User: The target is a bacterial DUF86 domain-containing protein: MPLEARDPAFLFDMVQVGEKIIGYIKDENFASFIDNDLLKDAVERNLAILGETARKLSKAFKQEHPEIPWRQIIALRNVLIHEYEIINEEEICEIITRQLPELLPLLEQFMPPIPSDIDV

The starting binder is a 69-residue minibinder: SLLKEAAKAAREAKKSPEGLKVVIEKFSAAIEEIERREGGEPKSDEEWEVLGLLKRAEYYARKLLRALQ

How does it sit?

Expert: Mainly through its third helix. Binder Trp48 packs on target Ala5, Arg6, Ala9 and Phe10, while binder Lys55, Arg56 and Tyr59 gather around target Phe12. Binder Lys55 and Lys63 form salt bridges with target Asp13 and Glu19, respectively. All structures and outcomes here are computed, and only experiments could confirm them. Each variant is compared with the incumbent, the best design so far.

User: What about Leu3Phe, Leu51Arg and Lys55Leu in the binder? Leu3 grazes target Ile118, Leu51 rests on target Ala9, and Lys55 lies against target Ala9, Phe12 and Asp13.

Expert: This variant is predicted to be very damaging, with no reliable placement on the target. Leucine cannot pair with target Asp13, and arginine brings charge to a nonpolar contact; either could be responsible.

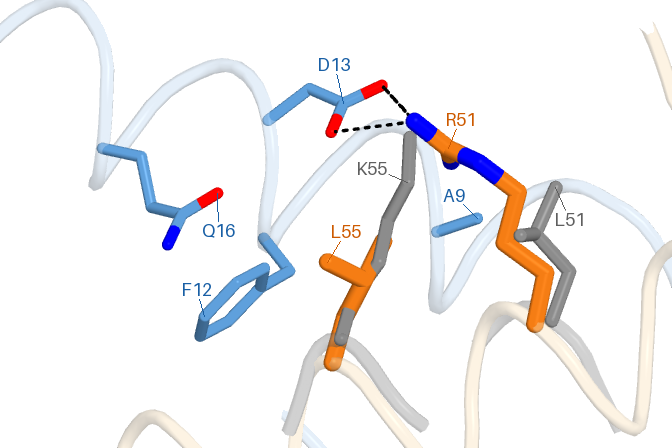
Lys55Leu and Leu51Arg near target Ala9, Phe12 and Asp13, with old side chains gray, new ones orange and target residues blue. Dashes in these pictures mark polar contacts in a single prediction; some don't hold up in repeat predictions, and the text doesn't count them.

User: And Arg11Trp with Lys55Phe? Arg11 only brushes target Val120, while Lys55 has its salt bridge.

Expert: Predicted affinity is far lower, and no clear binding mode emerges. Both failures remove Lys55, suggesting that hydrophobic bulk cannot replace its charge, though other changes accompany it each time.

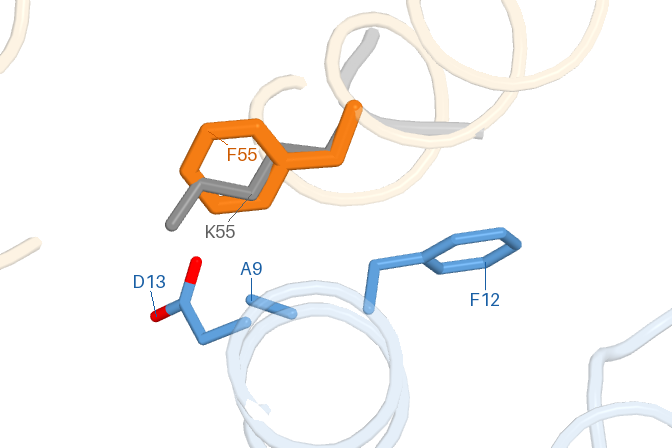
Lys55Phe, overlaid on the earlier pose, with target Ala9, Phe12 and Asp13.

User: Consider Gly52Asn, Arg56Glu and Tyr59His. Gly52 skims target Ala9 and Phe12, Arg56 packs on target Phe12 and Pro112, and Tyr59 covers target Phe12 and Val15 while hydrogen-bonding to target Glu108.

Expert: It is expected to be a much weaker binder, and its position is uncertain. All three changes border target Phe12, whose ring may be poorly served by a new negative charge and a smaller aromatic partner.

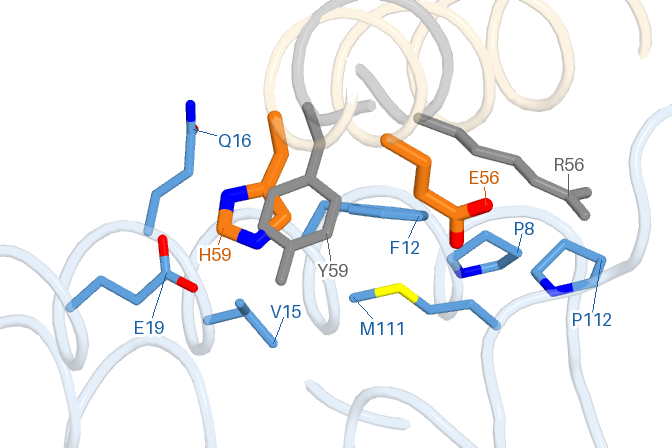
Arg56Glu and Tyr59His, overlaid on the earlier pose, with target Phe12, Val15 and Pro112.

User: What of Arg56Gln with Glu58Arg? Arg56 lies on target Phe12 and Pro112, and Glu58 hardly reaches target Gln16.

Expert: The pair is predicted to be advantageous and becomes the incumbent. Gln56 keeps the packing, adds target Pro115, and hydrogen-bonds to the backbone of target Pro112 and Pro113. Binder Arg58 and Arg62 both hydrogen-bond to target Gln16. A proline-rich loop offers backbone carbonyls but few donors, so glutamine's amide plausibly suits it, although the two changes share the credit.

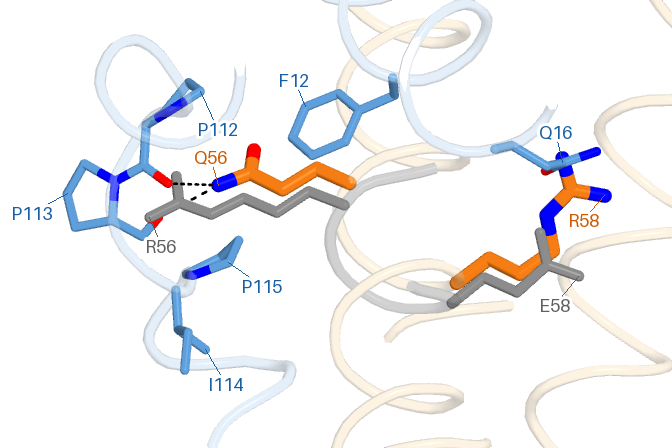
Arg56Gln and Glu58Arg with target Phe12, Gln16, Pro112 and Pro113.

User: Suppose Leu51Tyr comes with Gln56Met. Leu51 touches target Ala9, and Gln56 holds the target's loop backbone.

Expert: Predicted affinity is lower. Tyr51 still meets target Ala9, and Met56 packs on target Phe12, Pro112, Ile114 and Pro115, but the backbone hydrogen bonds vanish. Binder Arg58 also releases target Gln16, and binder Lys55 leaves target Phe12. Extra nonpolar contact apparently fails to cover these losses.

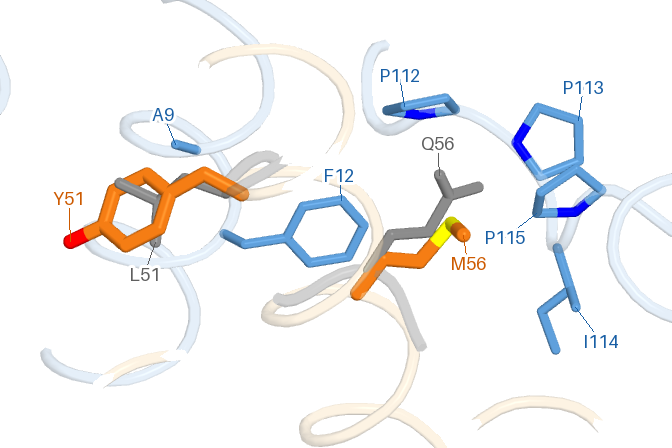
Gln56Met and Leu51Tyr with target Ala9, Phe12 and Pro112 through Pro115.

User: How about Lys4Arg, Ala10Val and Trp48Lys? Lys4 has no lasting contact, Ala10 sits on target Ile118, and Trp48 spans target Ala5, Arg6, Ala9 and Phe10.

Expert: These are predicted to be severely damaging, leaving no dependable pose. Trp48Lys is the likeliest cause, since it trades a broad ring for a thin, positive chain near target Arg6.

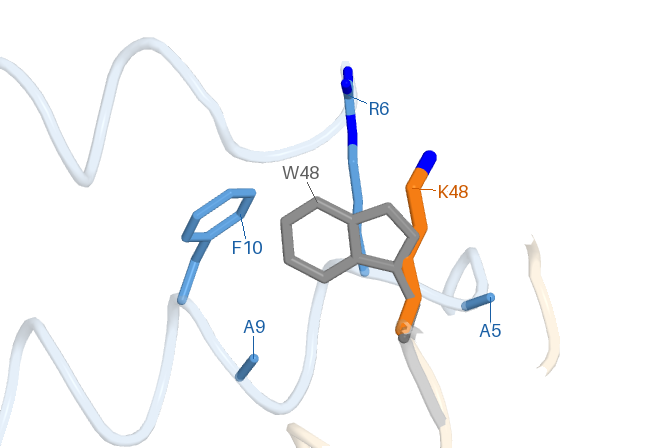
Trp48Lys, overlaid on the earlier pose, with target Ala5, Arg6, Ala9 and Phe10.

User: Take Lys55Arg, Gln56Tyr and Arg58Met. The old residues bond to target Asp13, the target's loop backbone and target Gln16, respectively.

Expert: A far weaker binder is expected, again without a trustworthy pose. Arginine keeps the charge at 55 but alters its shape, and tyrosine may be too bulky for the space beside the loop. Their effects cannot be separated from that of Met58.

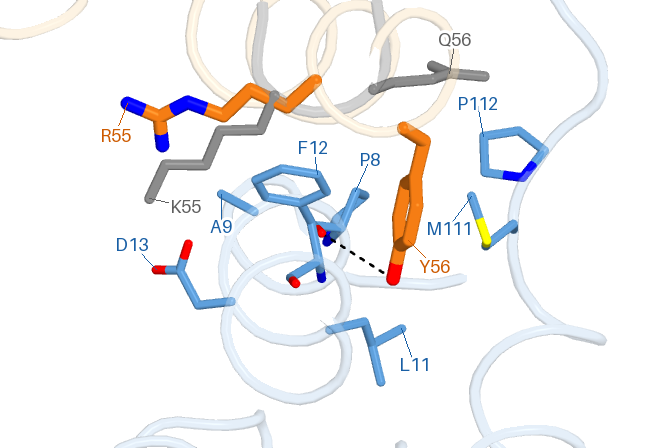
Gln56Tyr and Lys55Arg with target Ala9, Phe12, Asp13 and Pro112.

User: What happens with Ala7Glu, Asp45Ile and Tyr59Trp? Ala7 grazes target Asp117, and Asp45 packs on target Ala5. Tyr59 contacts target Phe12, Val15 and Met111 and bonds to target Glu108.

Expert: They are predicted to be tolerated, and the incumbent stays. Glu7 has no steady partner, and Ile45 only brushes target Ala5. Trp59 packs on target Phe12, Val15 and Glu108 and hydrogen-bonds to target Glu19. Like tyrosine, it combines a ring with a donor, which may explain why it can stand in.

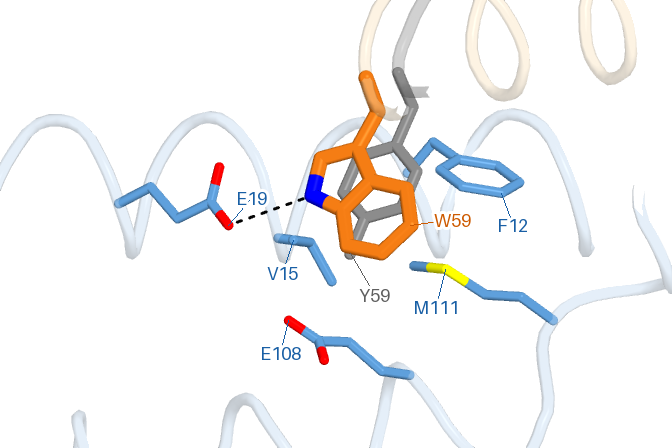
Tyr59Trp with target Phe12, Val15, Glu19 and Glu108.

User: And Lys8Arg with Glu47Val, where neither old residue consistently touches the target?

Expert: Predicted affinity is about the same, so neither is kept. The new residues also stay clear of the target. Binder Glu35 is no longer close to the like-charged target Asp13, with no evident benefit.

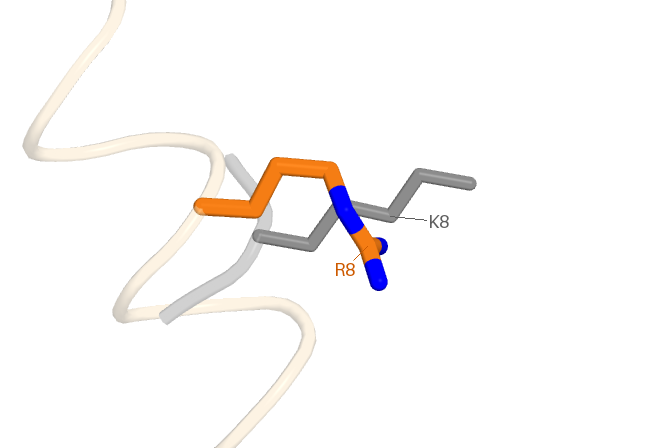
Lys8Arg, with the old binder overlaid on the new pose and no target residue near enough to draw.

User: What about Ala10Val with Phe27Tyr? Ala10 packs on target Ile118, and Phe27 has no regular contact.

Expert: The variant is predicted to be tolerated, without displacing the incumbent. Neither new residue holds a contact, so the packing on target Ile118 looks dispensable.

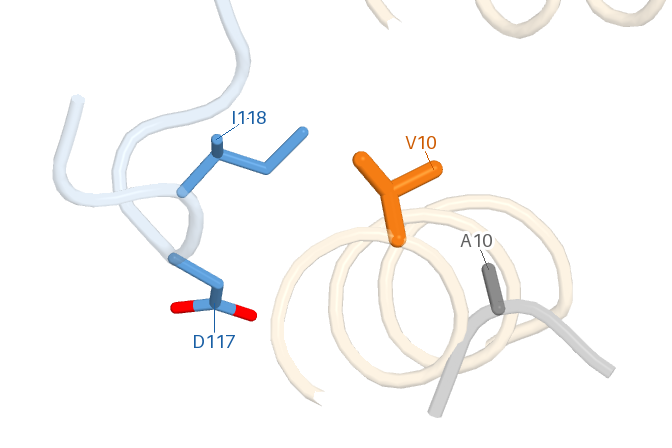
Ala10Val with target Asp117 and Ile118.

User: Consider Ala10Leu, Glu49Leu and Leu64Gly. Ala10 meets target Ile118, Glu49 skims target Ala5, and Leu64 has no steady partner.

Expert: It is expected to bind about as well as the incumbent, which remains. Leu10 loses its contact and Gly64 makes none, while Leu49 packs on target Ala5 and binder Leu3 on target Pro115. These peripheral exchanges seem to matter little.

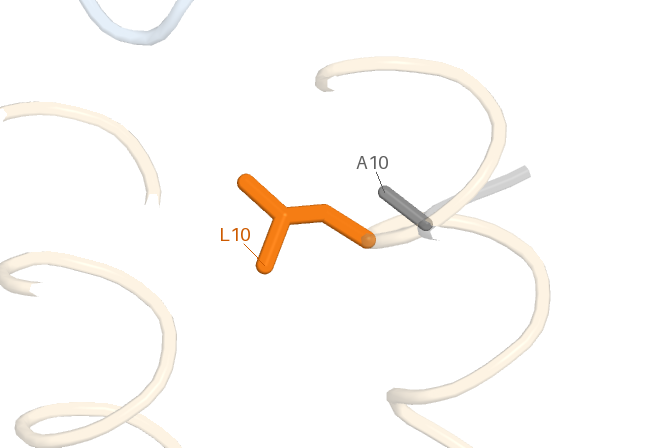
Ala10Leu, with the old binder overlaid on the new pose and no target residue close enough to show.

User: What if Ala10Leu comes with Lys15Asp and Arg58Glu? Ala10 touches target Ile118, loop residue Lys15 packs on target Val120 and bonds to its backbone, and Arg58 bonds to target Gln16.

Expert: This is predicted to be tolerated but is not carried forward. Leu10 packs on target Ile118, Asp15 lets go, and binder Arg11 bonds to the backbone of target Asp117. Neither binder Glu58 nor Arg62 bonds to target Gln16. Those bonds therefore seem optional, pointing to Gln56 as the likelier source of the earlier gain.

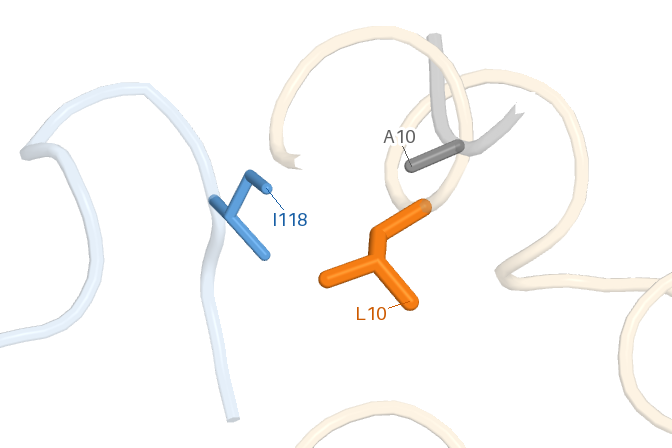
Ala10Leu beside target Ile118, with the old binder overlaid on the new pose.

User: How do Ala10Val, Lys15Asn and Glu49Arg fare? Ala10 and Lys15 touch the target's tail at Ile118 and Val120, and Glu49 grazes target Ala5.

Expert: Predicted affinity is higher, making this the incumbent. Val10 and Asn15 have no steady contacts, and Arg49 still only grazes target Ala5. Binder Leu3 packs on target Pro115, but that contact appeared before without a gain. The contacts do not explain the improvement.

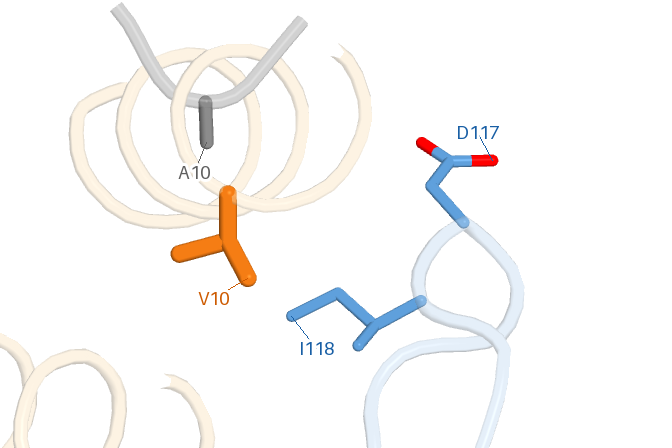
Ala10Val with target Asp117 and Ile118.

User: What of Arg11Ser, Tyr59Leu and Tyr60Ser? Arg11 bonds to the backbone of target Asp117, Tyr59 lies across target Phe12, Val15 and Met111 and bonds to target Glu108, and Tyr60 packs on target Ile114.

Expert: The set is predicted to be damaging. Ser11 merely brushes target Val120, and Ser60 target Ile114. Leu59 keeps only target Phe12 and Val15, and binder Gln56 loses its bond to target Pro113. The smaller side chains probably sacrifice both surface coverage and hydrogen bonding.

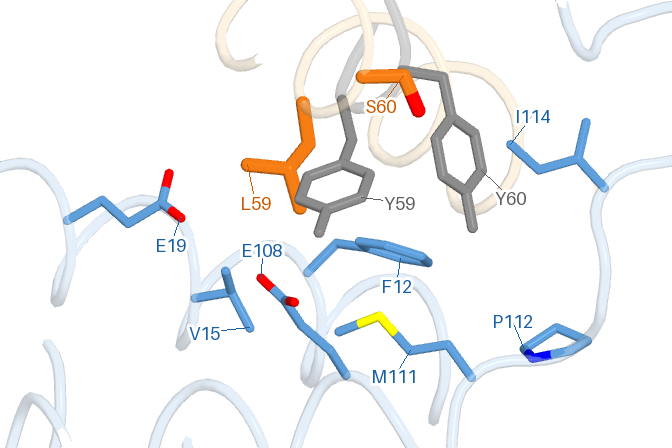
Tyr59Leu and Tyr60Ser with target Phe12, Val15, Glu108 and Ile114.

User: Take Lys4Arg, Glu25Ser and Trp48Lys. Lys4 and Glu25 lack steady contacts, while Trp48 covers target Ala5, Arg6, Ala9 and Phe10.

Expert: It is expected to be a much weaker binder. Arg4 skims target Ile118 and Val120, and Ser25 stays uninvolved. Lys48 retains target Ala5 and Arg6 but loses Ala9 and Phe10, and puts its positive charge beside that arginine. Lost packing and repulsion are the probable causes, though Lys4Arg accompanies Trp48Lys both times.

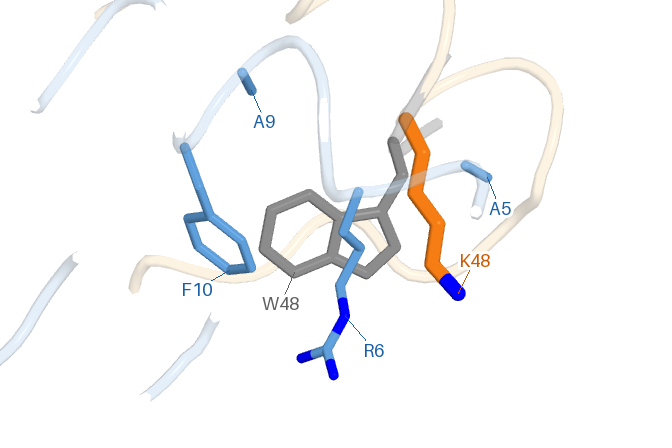
Trp48Lys with target Ala5, Arg6, Ala9 and Phe10.

User: And Leu3Glu, Ala6Leu and Glu47Val? Leu3 packs on target Pro115, and the others have no regular contact.

Expert: Together they are predicted to be advantageous, and this variant becomes the incumbent. Glu3 still packs on target Pro115, while Leu6 and Val47 stay off the target. Elsewhere, binder Ala7 gains target Ile114, binder Glu41 forms a salt bridge with target Lys56, binder Leu51 leaves target Ala9, and binder Glu35 is no longer near target Asp13. The benefit may be indirect, through a small shift in how the binder sits.

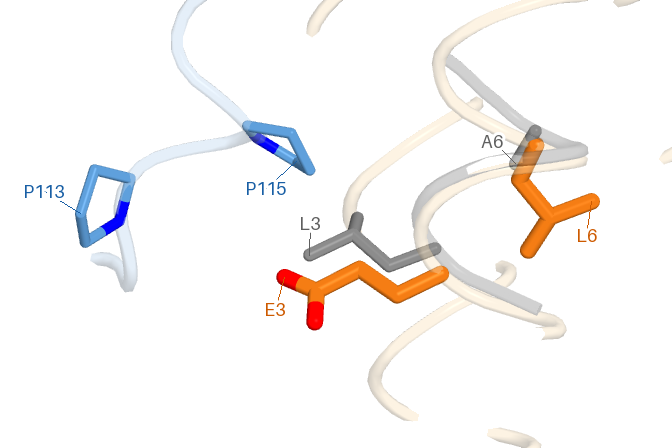
Leu3Glu and Ala6Leu with target Pro113 and Pro115.

User: What about Asp45Arg, Tyr59Phe and Arg66His? Asp45 rests on target Ala5, Tyr59 bonds to target Glu108, and Arg66 forms a salt bridge with target Glu19.

Expert: Predicted affinity is far lower. Arg45 and Phe59 preserve the packing, but phenylalanine lacks the hydroxyl for the hydrogen bond, and His66 loses the salt bridge. Binder Ala7 and Glu41 release target Ile114 and Lys56. Binder Lys63 now pairs with target Glu19 and Glu108, apparently without making up for the lost polar contacts.

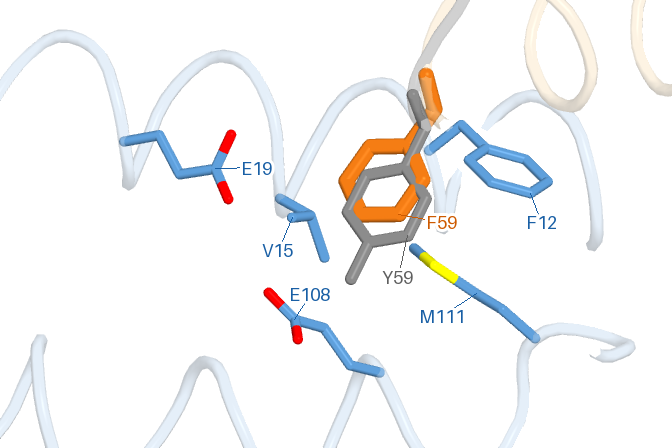
Tyr59Phe with target Phe12, Val15, Glu108 and Met111.

User: Consider Ala7Val, Arg49Tyr and Lys55His. Ala7 packs on target Ile114 and Pro115, Arg49 grazes target Ala5, and Lys55 pairs with target Asp13.

Expert: These are predicted to be strongly damaging. Val7 only brushes target Ile118, and Tyr49 has no steady contact. His55 packs on target Ala9 and Phe12 but loses the salt bridge, as might be expected of a shorter, mostly neutral residue. Binder Glu41 also leaves target Lys56, while binder Lys63 gains target Glu108. Losing Lys55 probably contributes, though it is never changed alone.

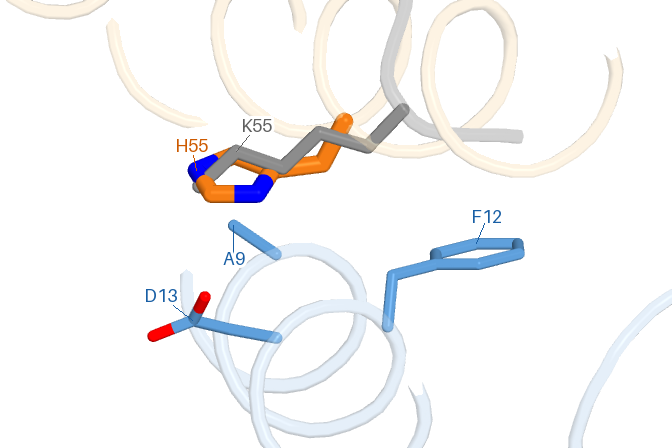
Lys55His with target Ala9, Phe12 and Asp13.

User: Which design is best overall?

Expert: The incumbent, which carries Leu3Glu, Ala6Leu, Ala10Val, Lys15Asn, Glu47Val, Glu49Arg, Arg56Gln and Glu58Arg. Its interface is confidently modelled, and its predicted affinity is far higher than the starting design's.

Its sequence is: SLEKELAKAVREAKNSPEGLKVVIEKFSAAIEEIERREGGEPKSDEVWRVLGLLKQARYYARKLLRALQ

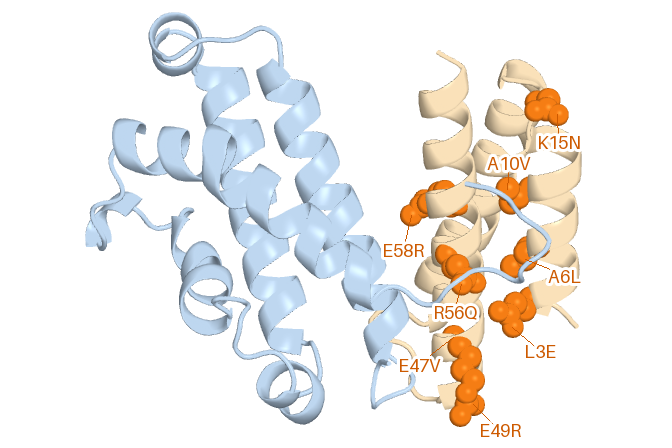
The final complex, with the target pale blue, the binder pale orange and side chains that differ from the start as orange spheres.

User: What does this target want from a binder?

Expert: The predictions favor a third helix that combines packing with well-placed polar groups, although grouped changes make each assignment an inference. Position 48 suits a broad ring such as tryptophan over target Ala5, Arg6, Ala9 and Phe10. Position 55 suits lysine, lying along target Phe12 and pairing with target Asp13. Position 56 suits glutamine, bonding to the backbone of target Pro112 and Pro113. Position 59 suits an aromatic donor, tyrosine or tryptophan, that covers target Phe12 and Val15 and reaches a target glutamate.

Binder Glu41 and Arg66 add salt bridges to target Lys56 and Glu19, and binder Ala7 and Tyr60 pack on target Ile114. Binder positions 10, 15 and 58 appear permissive. The predictions argue against lysine at 48 beside target Arg6, replacing binder Lys55, and giving up the hydrogen bonds at 56 or 59 for packing alone.